Interviewer: The target is holo-[acyl-carrier-protein] synthase from Streptomycetaceae: MPAAAEAGPPPGWANLGLDIVAADRVRELIDNHGERFLLRMLTERELADCRTDEGLNTLAVCGRIAAKEAAFKTLRVADTILPWLDIEVHRAPGGWPLIELHGRAAQLAEAAGISGITVSISHDAGYAAAVAAPIPVG

The starting nanobody, numbered sequentially, is: DVQLQESGGGLVQAGGSLRLSCAASGSFDDFYDKGWWRQAPGKEREFVARIRLFGRIDLADSVKGRFTISIDSAENTLALQMNRLKPEDTAVYYCFAALRNEYWGQGTQVTVSS

Predicted starting complex, target first:
């Protein structure tokens, strides 16, 4: 029974991740490198999910980038390159964001004792912010 | 196909400075993670410094306050300014850049003598 005696802060609190992304930064990437550059950070499904009838929704893109950064921070891996395409953001049927881990990101989560990552995303004033918390293995 | 080439290594006295540079066949602004790792003889490769997407900088604790990483956009080079060098900084320094894949240079030797 080591969890209660040796536990520090609650597991979700110990490894919270937070990130904020300005829409202007995403617009600069697109202006300089084209829209398909985003496929280096977003899956085809994720990029498609950011499209509207009026074109690409840059705040939706910012939200996903922020969510991936926030989720990665919960893994507490100091010397690992963020595996962008292995941390996928999609929507639950009710509309809230969900994190799906693949490949290397899933392996890192397993090594960290994490069964999943919960995330919340908000947009305001040309910024998107994401907060993520790990879900520990029971 | 991305090629990275380091330069600026050499022998320097403890307390001295060196500036490493890395040239790439593509623009460094195209990579979402780029930086420097090092490997001392008989040791595992270790992280030194990186610039992430949107210019966010990470430094290893052992080099904070002594090393500075930057990109010269006009020259398209990634630089590592190393000040107050210690014998423990002796290593082969590797430039890296990441897109979908990781790309690595051949390394440049830095030797810090007492």
């Amino acid at each position: 029974m080591p969890a209660a005696a040796e536990a520090g802060p609650p597991p979700g609190w110990a490894n919270l991740g937070l990130d904020i992304v300005a829409a202007d930064r995403v617009r600069e990437l697109i202006d300089n490198h084209g829209e398909r550059f985003l496929l280096r950070m977003l899956t085809e499904r994720e990029l498609a999910d950011c499209r509207t009838d009026e074109g690409l929704n840059t705040l939706a893109v910012c939200g996903r980038i922020a969510a991936k950064e926030a989720a990665f921070k919960t893994l507490r891996v100091a010397d690992t390159i963020l595996p962008w395409l292995d941390i996928e953001v999609h929507r639950a049927p009710g509309g809230w964001p969900l994190i799906e881990l693949h490949g290397r990101a899933a392996q890192l989560a397993e090594a960290a004792g994490i069964s999943g990552i919960t995330v919340s995303i908000s947009h305001d004033a040309g910024y998107a912010a994401a907060v993520a918390a790990p879900i520990p293995v029971g | 196909d991305v090629q990275l080439q380091e330069s600026g290594g050499g022998l320097v006295q403890a307390g001295g400075s060196l500036r490493l540079s890395c040239a790439a066949s593509g623009s460094f602004d195209d990579f979402y993670d780029k930086g420097w790792w090092r490997q001392a003889p008989g040791k595992e490769r270790e992280f030194v410094a990186r610039i992430r997407l949107f210019g966010r900088i990470d430094l290893a604790d052992s080099v904070k306050g002594r090393f500075t990483i930057s990109i010269d956009s006009a020259e398209n080079t990634l630089a590592l300014q190393m000040n107050r060098l210690k014998p423990e900084d002796t290593a082969v320094y590797y430039c890296f850049a990441a897109l979908r894949n990781e790309y690595w240079g051949q390394g440049t030797q830095v030797t810090v003598s007492s």

All structures and binding outcomes here are computed predictions, not measurements.

What does R56V in CDR2 do?

Designer: It is predicted to impair binding. The binder's R56 forms salt bridges with the target's D19 and E69 and hydrogen-bonds to its I20 backbone. Valine probably suits that polar patch poorly, and its placement is uncertain. The starting design remains the current lead.

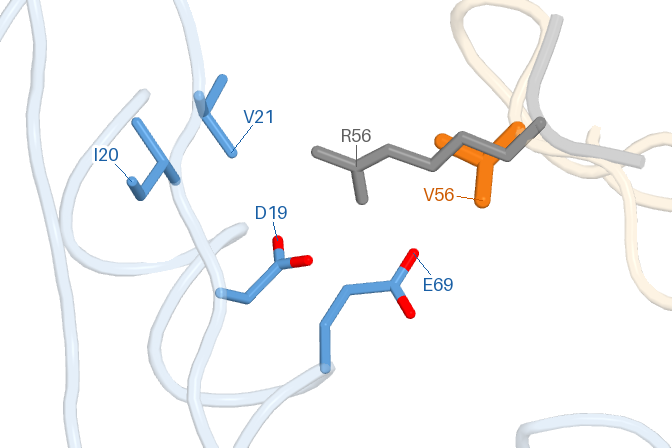
R56V near target D19, I20 and E69, with the old side chain gray, the new one orange and target residues blue. Each close-up shows one of several predicted models, with close polar atoms joined by dashes; the text follows the consensus of the predictions, so the two can differ.

Interviewer: And F54K, in the same loop?

Designer: Predicted binding is greatly impaired, with no reliable pose. The binder's F54 rests against target V21, R25, L29 and I65. Lysine likely fails because it brings charge into a mostly hydrophobic site, beside an arginine.

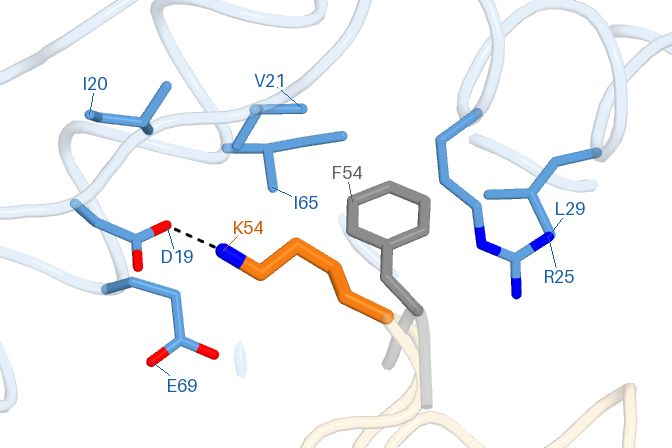
F54K among target V21, R25, L29 and I65.

Interviewer: What about D29E, R50G, R52G and L99F together?

Designer: They are predicted to impair binding severely. In the current lead, R50 hydrogen-bonds to the target's T80 backbone, R52 pairs with its E69, L99 touches its R40, and D29 makes little contact. Glycines cannot supply those arginine bonds, but with four changes and no dependable pose, the cause stays open.

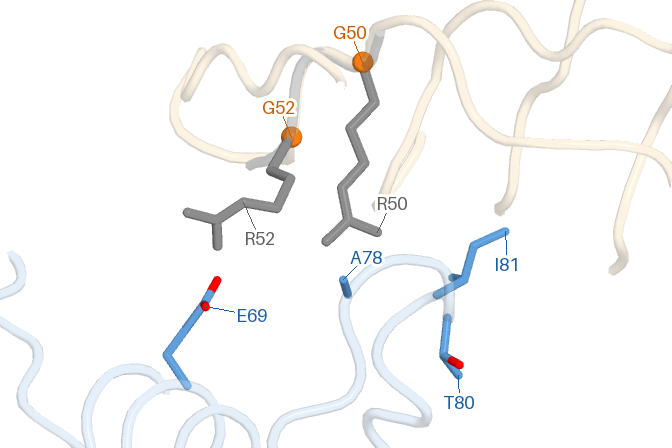
R50G and R52G laid onto the earlier pose, near target E69 and T80.

Interviewer: How does L53I with R56S fare?

Designer: This pair is predicted to improve binding and becomes the current lead. The nanobody shifts. Where L53 touched target M41 and W84, I53 meets L29, F37 and W84, and its backbone hydrogen-bonds to R25. The binder's S56 replaces the salt bridges with hydrogen bonds to target D19 and K73, which valine could not make. Either change could be responsible.

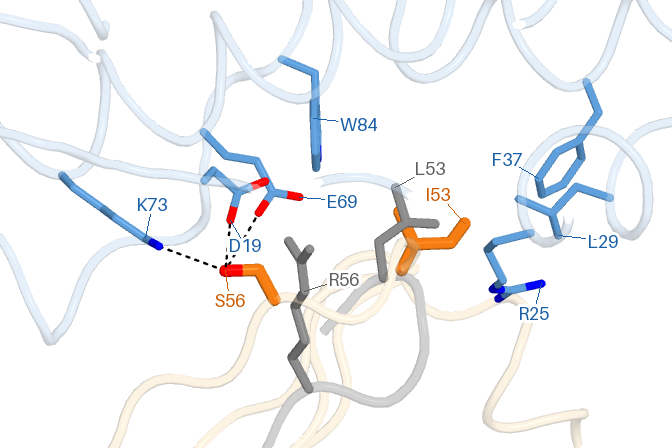
L53I and R56S with target D19, R25, L29, F37, K73 and W84.

Interviewer: What comes of Y32Q, R50Y, R52M and E102V?

Designer: A large predicted impairment of binding, and no trustworthy pose. In the current lead, Y32 lies against target R40 and M41, R50 bonds to the A78 backbone, R52 leans on F72 and L82, and E102 touches I81. Disturbing so many contacts prevents blaming any one change.

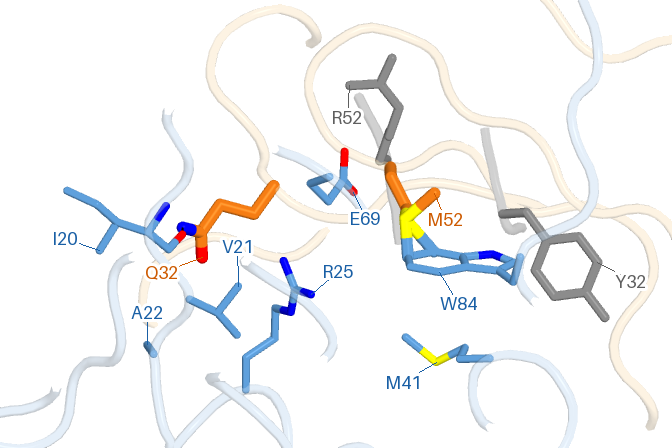
R52M and Y32Q with target R25, M41, E69 and W84.

Interviewer: Suppose R50M is combined with S56R?

Designer: Binding is predicted to be much impaired, and the model finds no convincing placement. Methionine cannot reproduce the binder's R50 side-chain bond to target A78. Arginine at 56 may also fit the shifted pose less well than serine does between target D19 and K73.

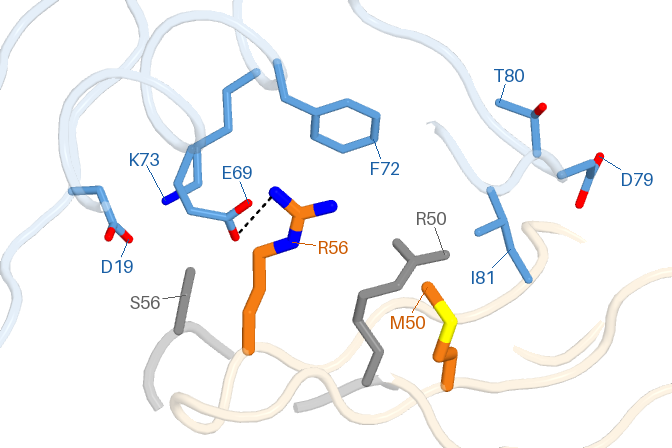
S56R and R50M near target D19, E69, K73 and T80.

Interviewer: And D30Y with R52I?

Designer: These are predicted to impair binding sharply. The binder's D30, in CDR1, hydrogen-bonds to target H33, while its R52 lies against target F72 and L82. A bulky ring at 30 may be awkward, but no clear pose emerges to test that.

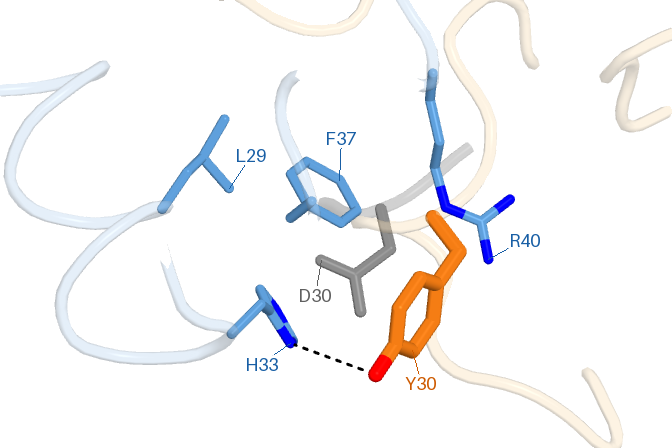
D30Y near target L29, H33, F37 and R40.

Interviewer: What happens with D29K and D58A?

Designer: Predicted binding improves, so both enter the current lead. Binder position 29 keeps its backbone bond to target R25, and the lysine adds packing there and a salt bridge to target E28. Reversing the charge plausibly suits that acidic neighbor, though D58A may contribute. Position 58 goes from grazing target K73 to grazing A78, and the binder's S56 loses both hydrogen bonds.

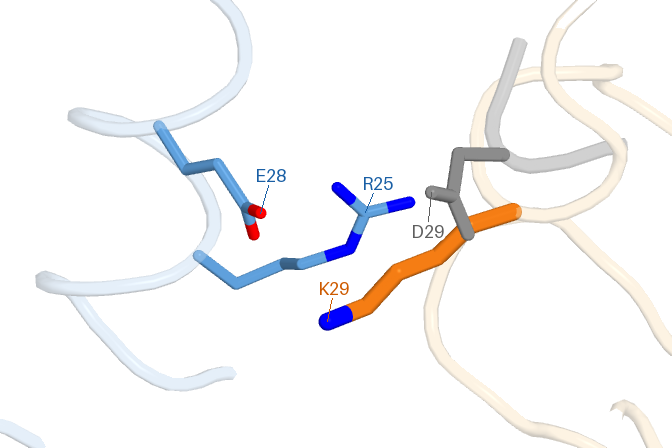
D29K beside target R25 and E28.

Interviewer: How about R52K with F96I?

Designer: The prediction is heavily impaired binding. The binder's R52 has been pairing with target E69 and resting on F72 and L82, whereas lysine only skims E69 and F72. In CDR3, I96 loses the phenylalanine's contact with target I81, although the binder's A98 picks one up. Either loss might matter.

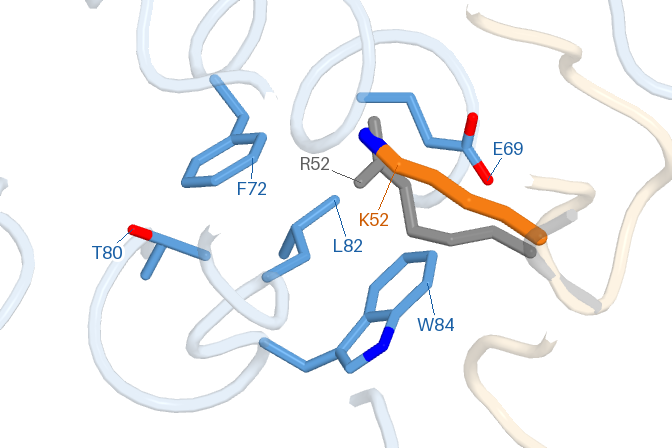
R52K near target E69, F72 and L82.

Interviewer: What does Y32L do alone?

Designer: It is predicted to improve binding and joins the current lead. Leucine keeps the tyrosine's contacts with target R40 and M41 but drops F37. Meanwhile, the binder's R50 gains a bond to the target's T80 backbone, and R52 packs against its E69. Perhaps the smaller hydrophobic side chain lets CDR2 settle better.

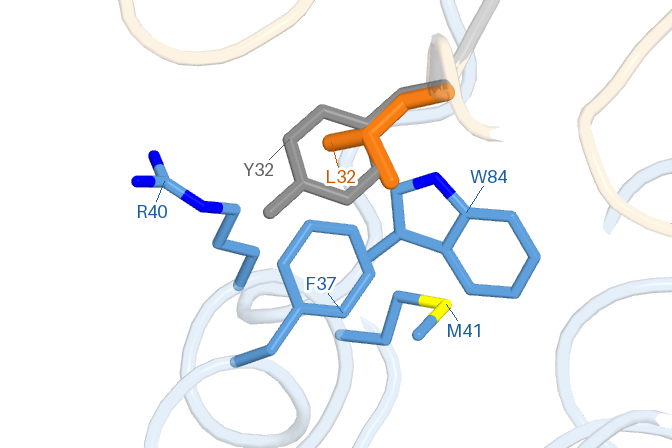
Y32L with target F37, R40, M41 and W84.

Interviewer: And I53K plus F54V?

Designer: That design is predicted to impair binding greatly, leaving no credible pose. The binder's I53 contacts target L29, F37 and W84, and its F54 spans V21, R25, V26, L29, M41 and I65. Adding charge and shrinking the ring probably both spoil this hydrophobic fit.

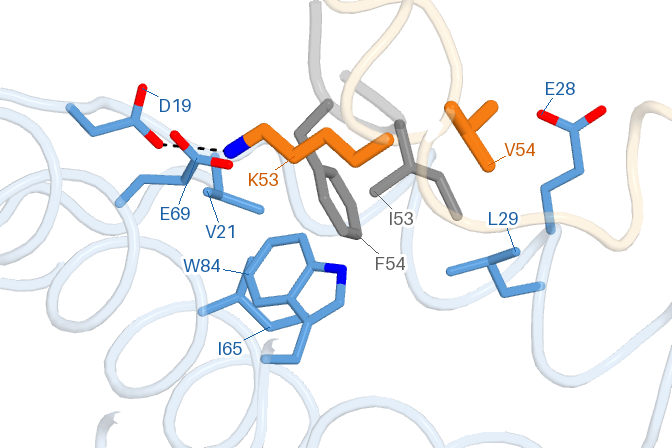
I53K and F54V near target V21, L29, I65 and W84.

Interviewer: What of F28I, R52G, A98K and R100D?

Designer: Together they are predicted to improve binding, and all four pass into the current lead. The binder's R100 sat against the target's like-charged R40, and D100 turns that into a salt bridge. K98 reaches target I81, which alanine was no longer holding. Position 28 has no lasting contact either way. G52 gives up the arginine's contacts with target E69, F72 and L82, so those are dispensable here. The charge swap is an appealing explanation, but it is not isolated.

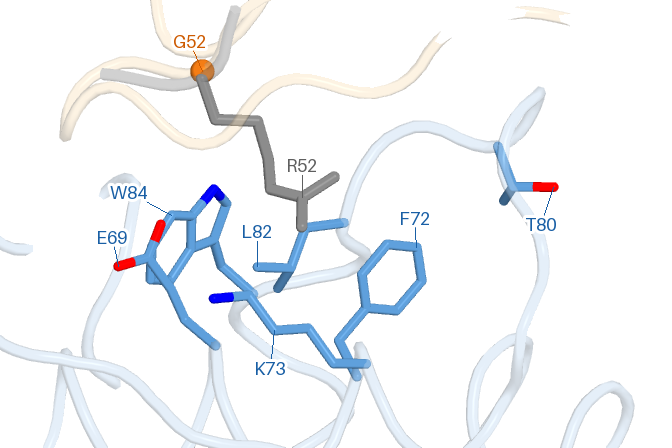
R52G near target E69, F72 and L82.

Interviewer: How do R50Y and D100S fare?

Designer: Predicted binding is strongly impaired. The binder's S100 retains a hydrogen bond to target R40 but loses the charge pairing. R50 lightly touches target F72, A78 and T80 through L82, while tyrosine brushes only L82. Both contacts are reduced, and their effects cannot be separated.

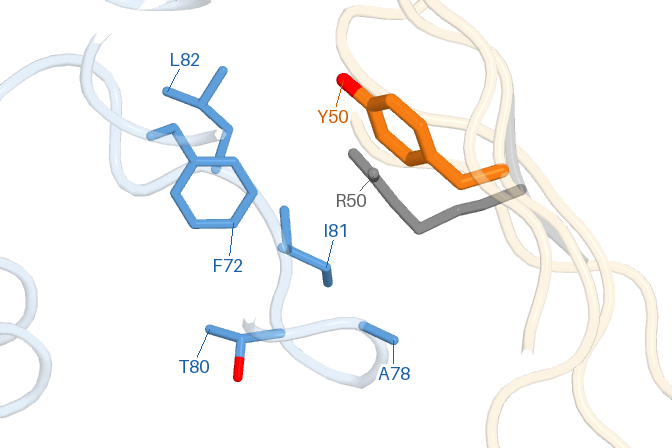
R50Y near target F72, A78, T80, I81 and L82.

Interviewer: What about R50G, I53S, F54N and E102P?

Designer: They are predicted to impair binding badly, with no settled pose. Small polar residues replace the binder's I53 and F54, which cover a patch including target L29, F37, M41 and W84. That seems costly, though the changes at the lightly contacting positions 50 and 102 may add to it.

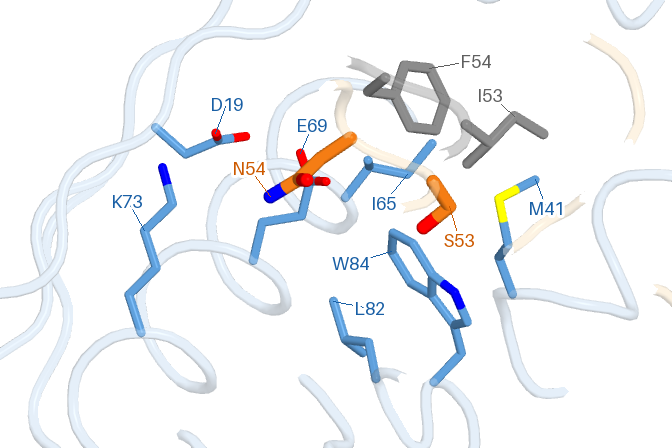
F54N and I53S laid onto the earlier pose, near target M41, I65 and W84.

Interviewer: And D30W by itself?

Designer: It is predicted to impair binding. Tryptophan lies against target R25, E28, L29 and H33, but forfeits the aspartate's salt bridge to R25 and hydrogen bond to H33. The binder's I53 also loses target L29, and its F54 loses W84. The added bulk apparently cannot repay those losses.

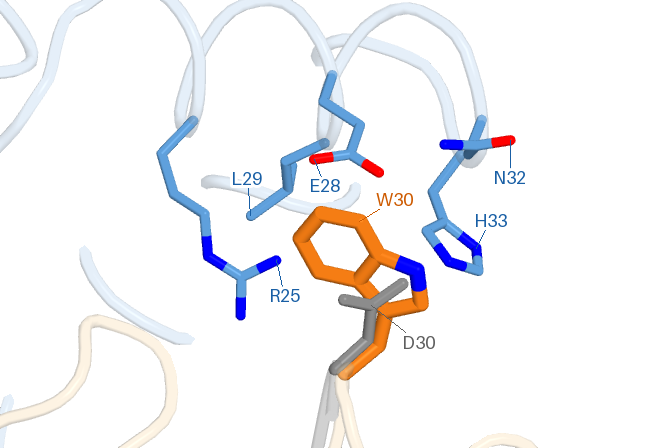
D30W with target R25, E28, L29 and H33.

Interviewer: What follows from L32Y, F54Y, L59P and D100N?

Designer: Binding is predicted to be severely impaired, and the placement is unreliable. In the binder, Y32 undoes a favorable change beside target R40 and M41, Y54 adds a hydroxyl at a largely hydrophobic site, and N100 removes the charge facing R40. Proline at 59, which scarcely reaches target A78, could strain the backbone. Any might contribute.

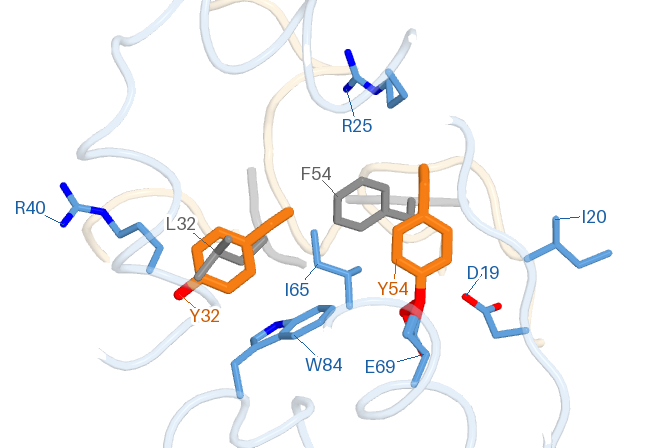
F54Y and L32Y near target R25, R40, I65 and W84.

Interviewer: How about I53T, A58L, K98E and L99F?

Designer: This set is predicted to impair binding. The binder's T53 adds a hydrogen bond to target R25 but loses the packing on L29, F37 and M41. E98 takes over the salt bridge to target R40 from D100. L58 still touches target A78, and F99 extends to target H33 and R36. The new contacts may not offset the lost hydrophobic packing.

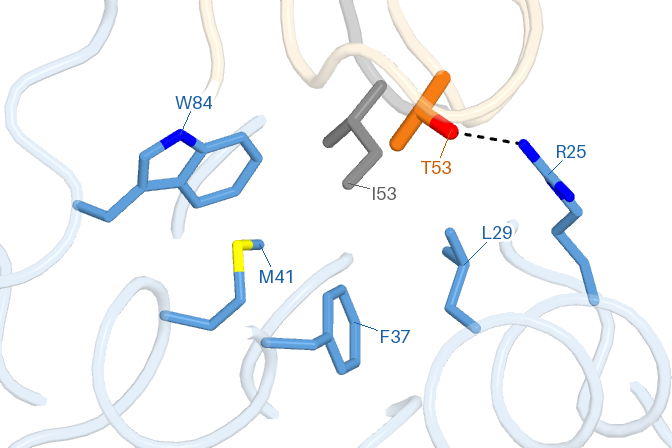
I53T with target R25, L29, F37 and M41.

Interviewer: And R50G with I53D?

Designer: A large impairment of binding is predicted, without a reliable pose. Aspartate puts a charge where the binder's I53 meets target L29, F37 and M41, which is probably unfavorable. Glycine also removes the light contacts of R50 around target T80.

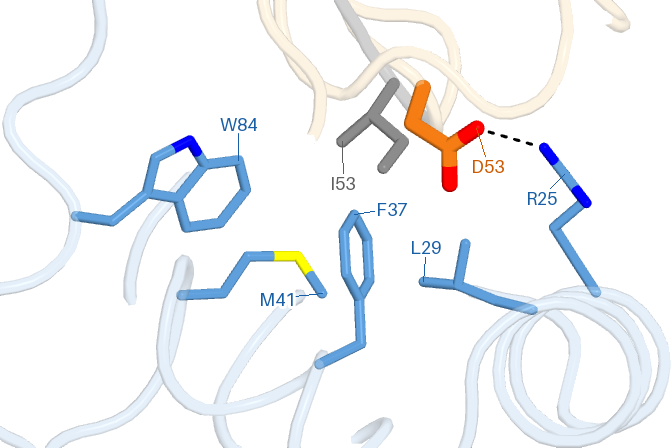
I53D near target R25, L29, F37 and M41.

Interviewer: Which design comes out best overall?

Designer: The one carrying F28I, D29K, Y32L, R52G, L53I, R56S, D58A, A98K and R100D. It has a confidently modelled interface and is predicted to bind far better than the start.

Its sequence is: DVQLQESGGGLVQAGGSLRLSCAASGSIKDFLDKGWWRQAPGKEREFVARIGIFGSIALADSVKGRFTISIDSAENTLALQMNRLKPEDTAVYYCFAKLDNEYWGQGTQVTVSS

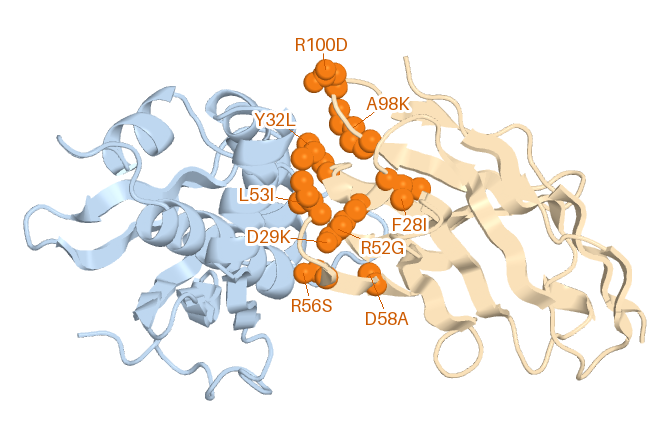
The whole final complex, with the target pale blue, the binder pale orange and side chains that differ from the start as orange spheres.

Interviewer: What does this target want from a binder?

Designer: The predictions favor a hydrophobic center in CDR2, with F54 reaching target V21, V26, L29, M41, I65 and W84, and I53 against L29, F37 and M41. Leucine is preferred to tyrosine at binder position 32, beside target R40 and M41.

Around that center, they favor complementary charges: binder K29 for target E28, D30 for R25, and D100 for R40. The binder's small, polar S56 bonds to target E69, its F96 and K98 rest on target I81, and its L99 meets F37 and R40. Several of these arose in combination, so their individual value is uncertain.

The predictions argue against replacing F54, putting polar or charged residues at 53, or placing large aromatics at 30. Keeping the binder's R50 also looks prudent: every design that replaces it fares much worse, although it never changes alone and its light final contacts do not explain why.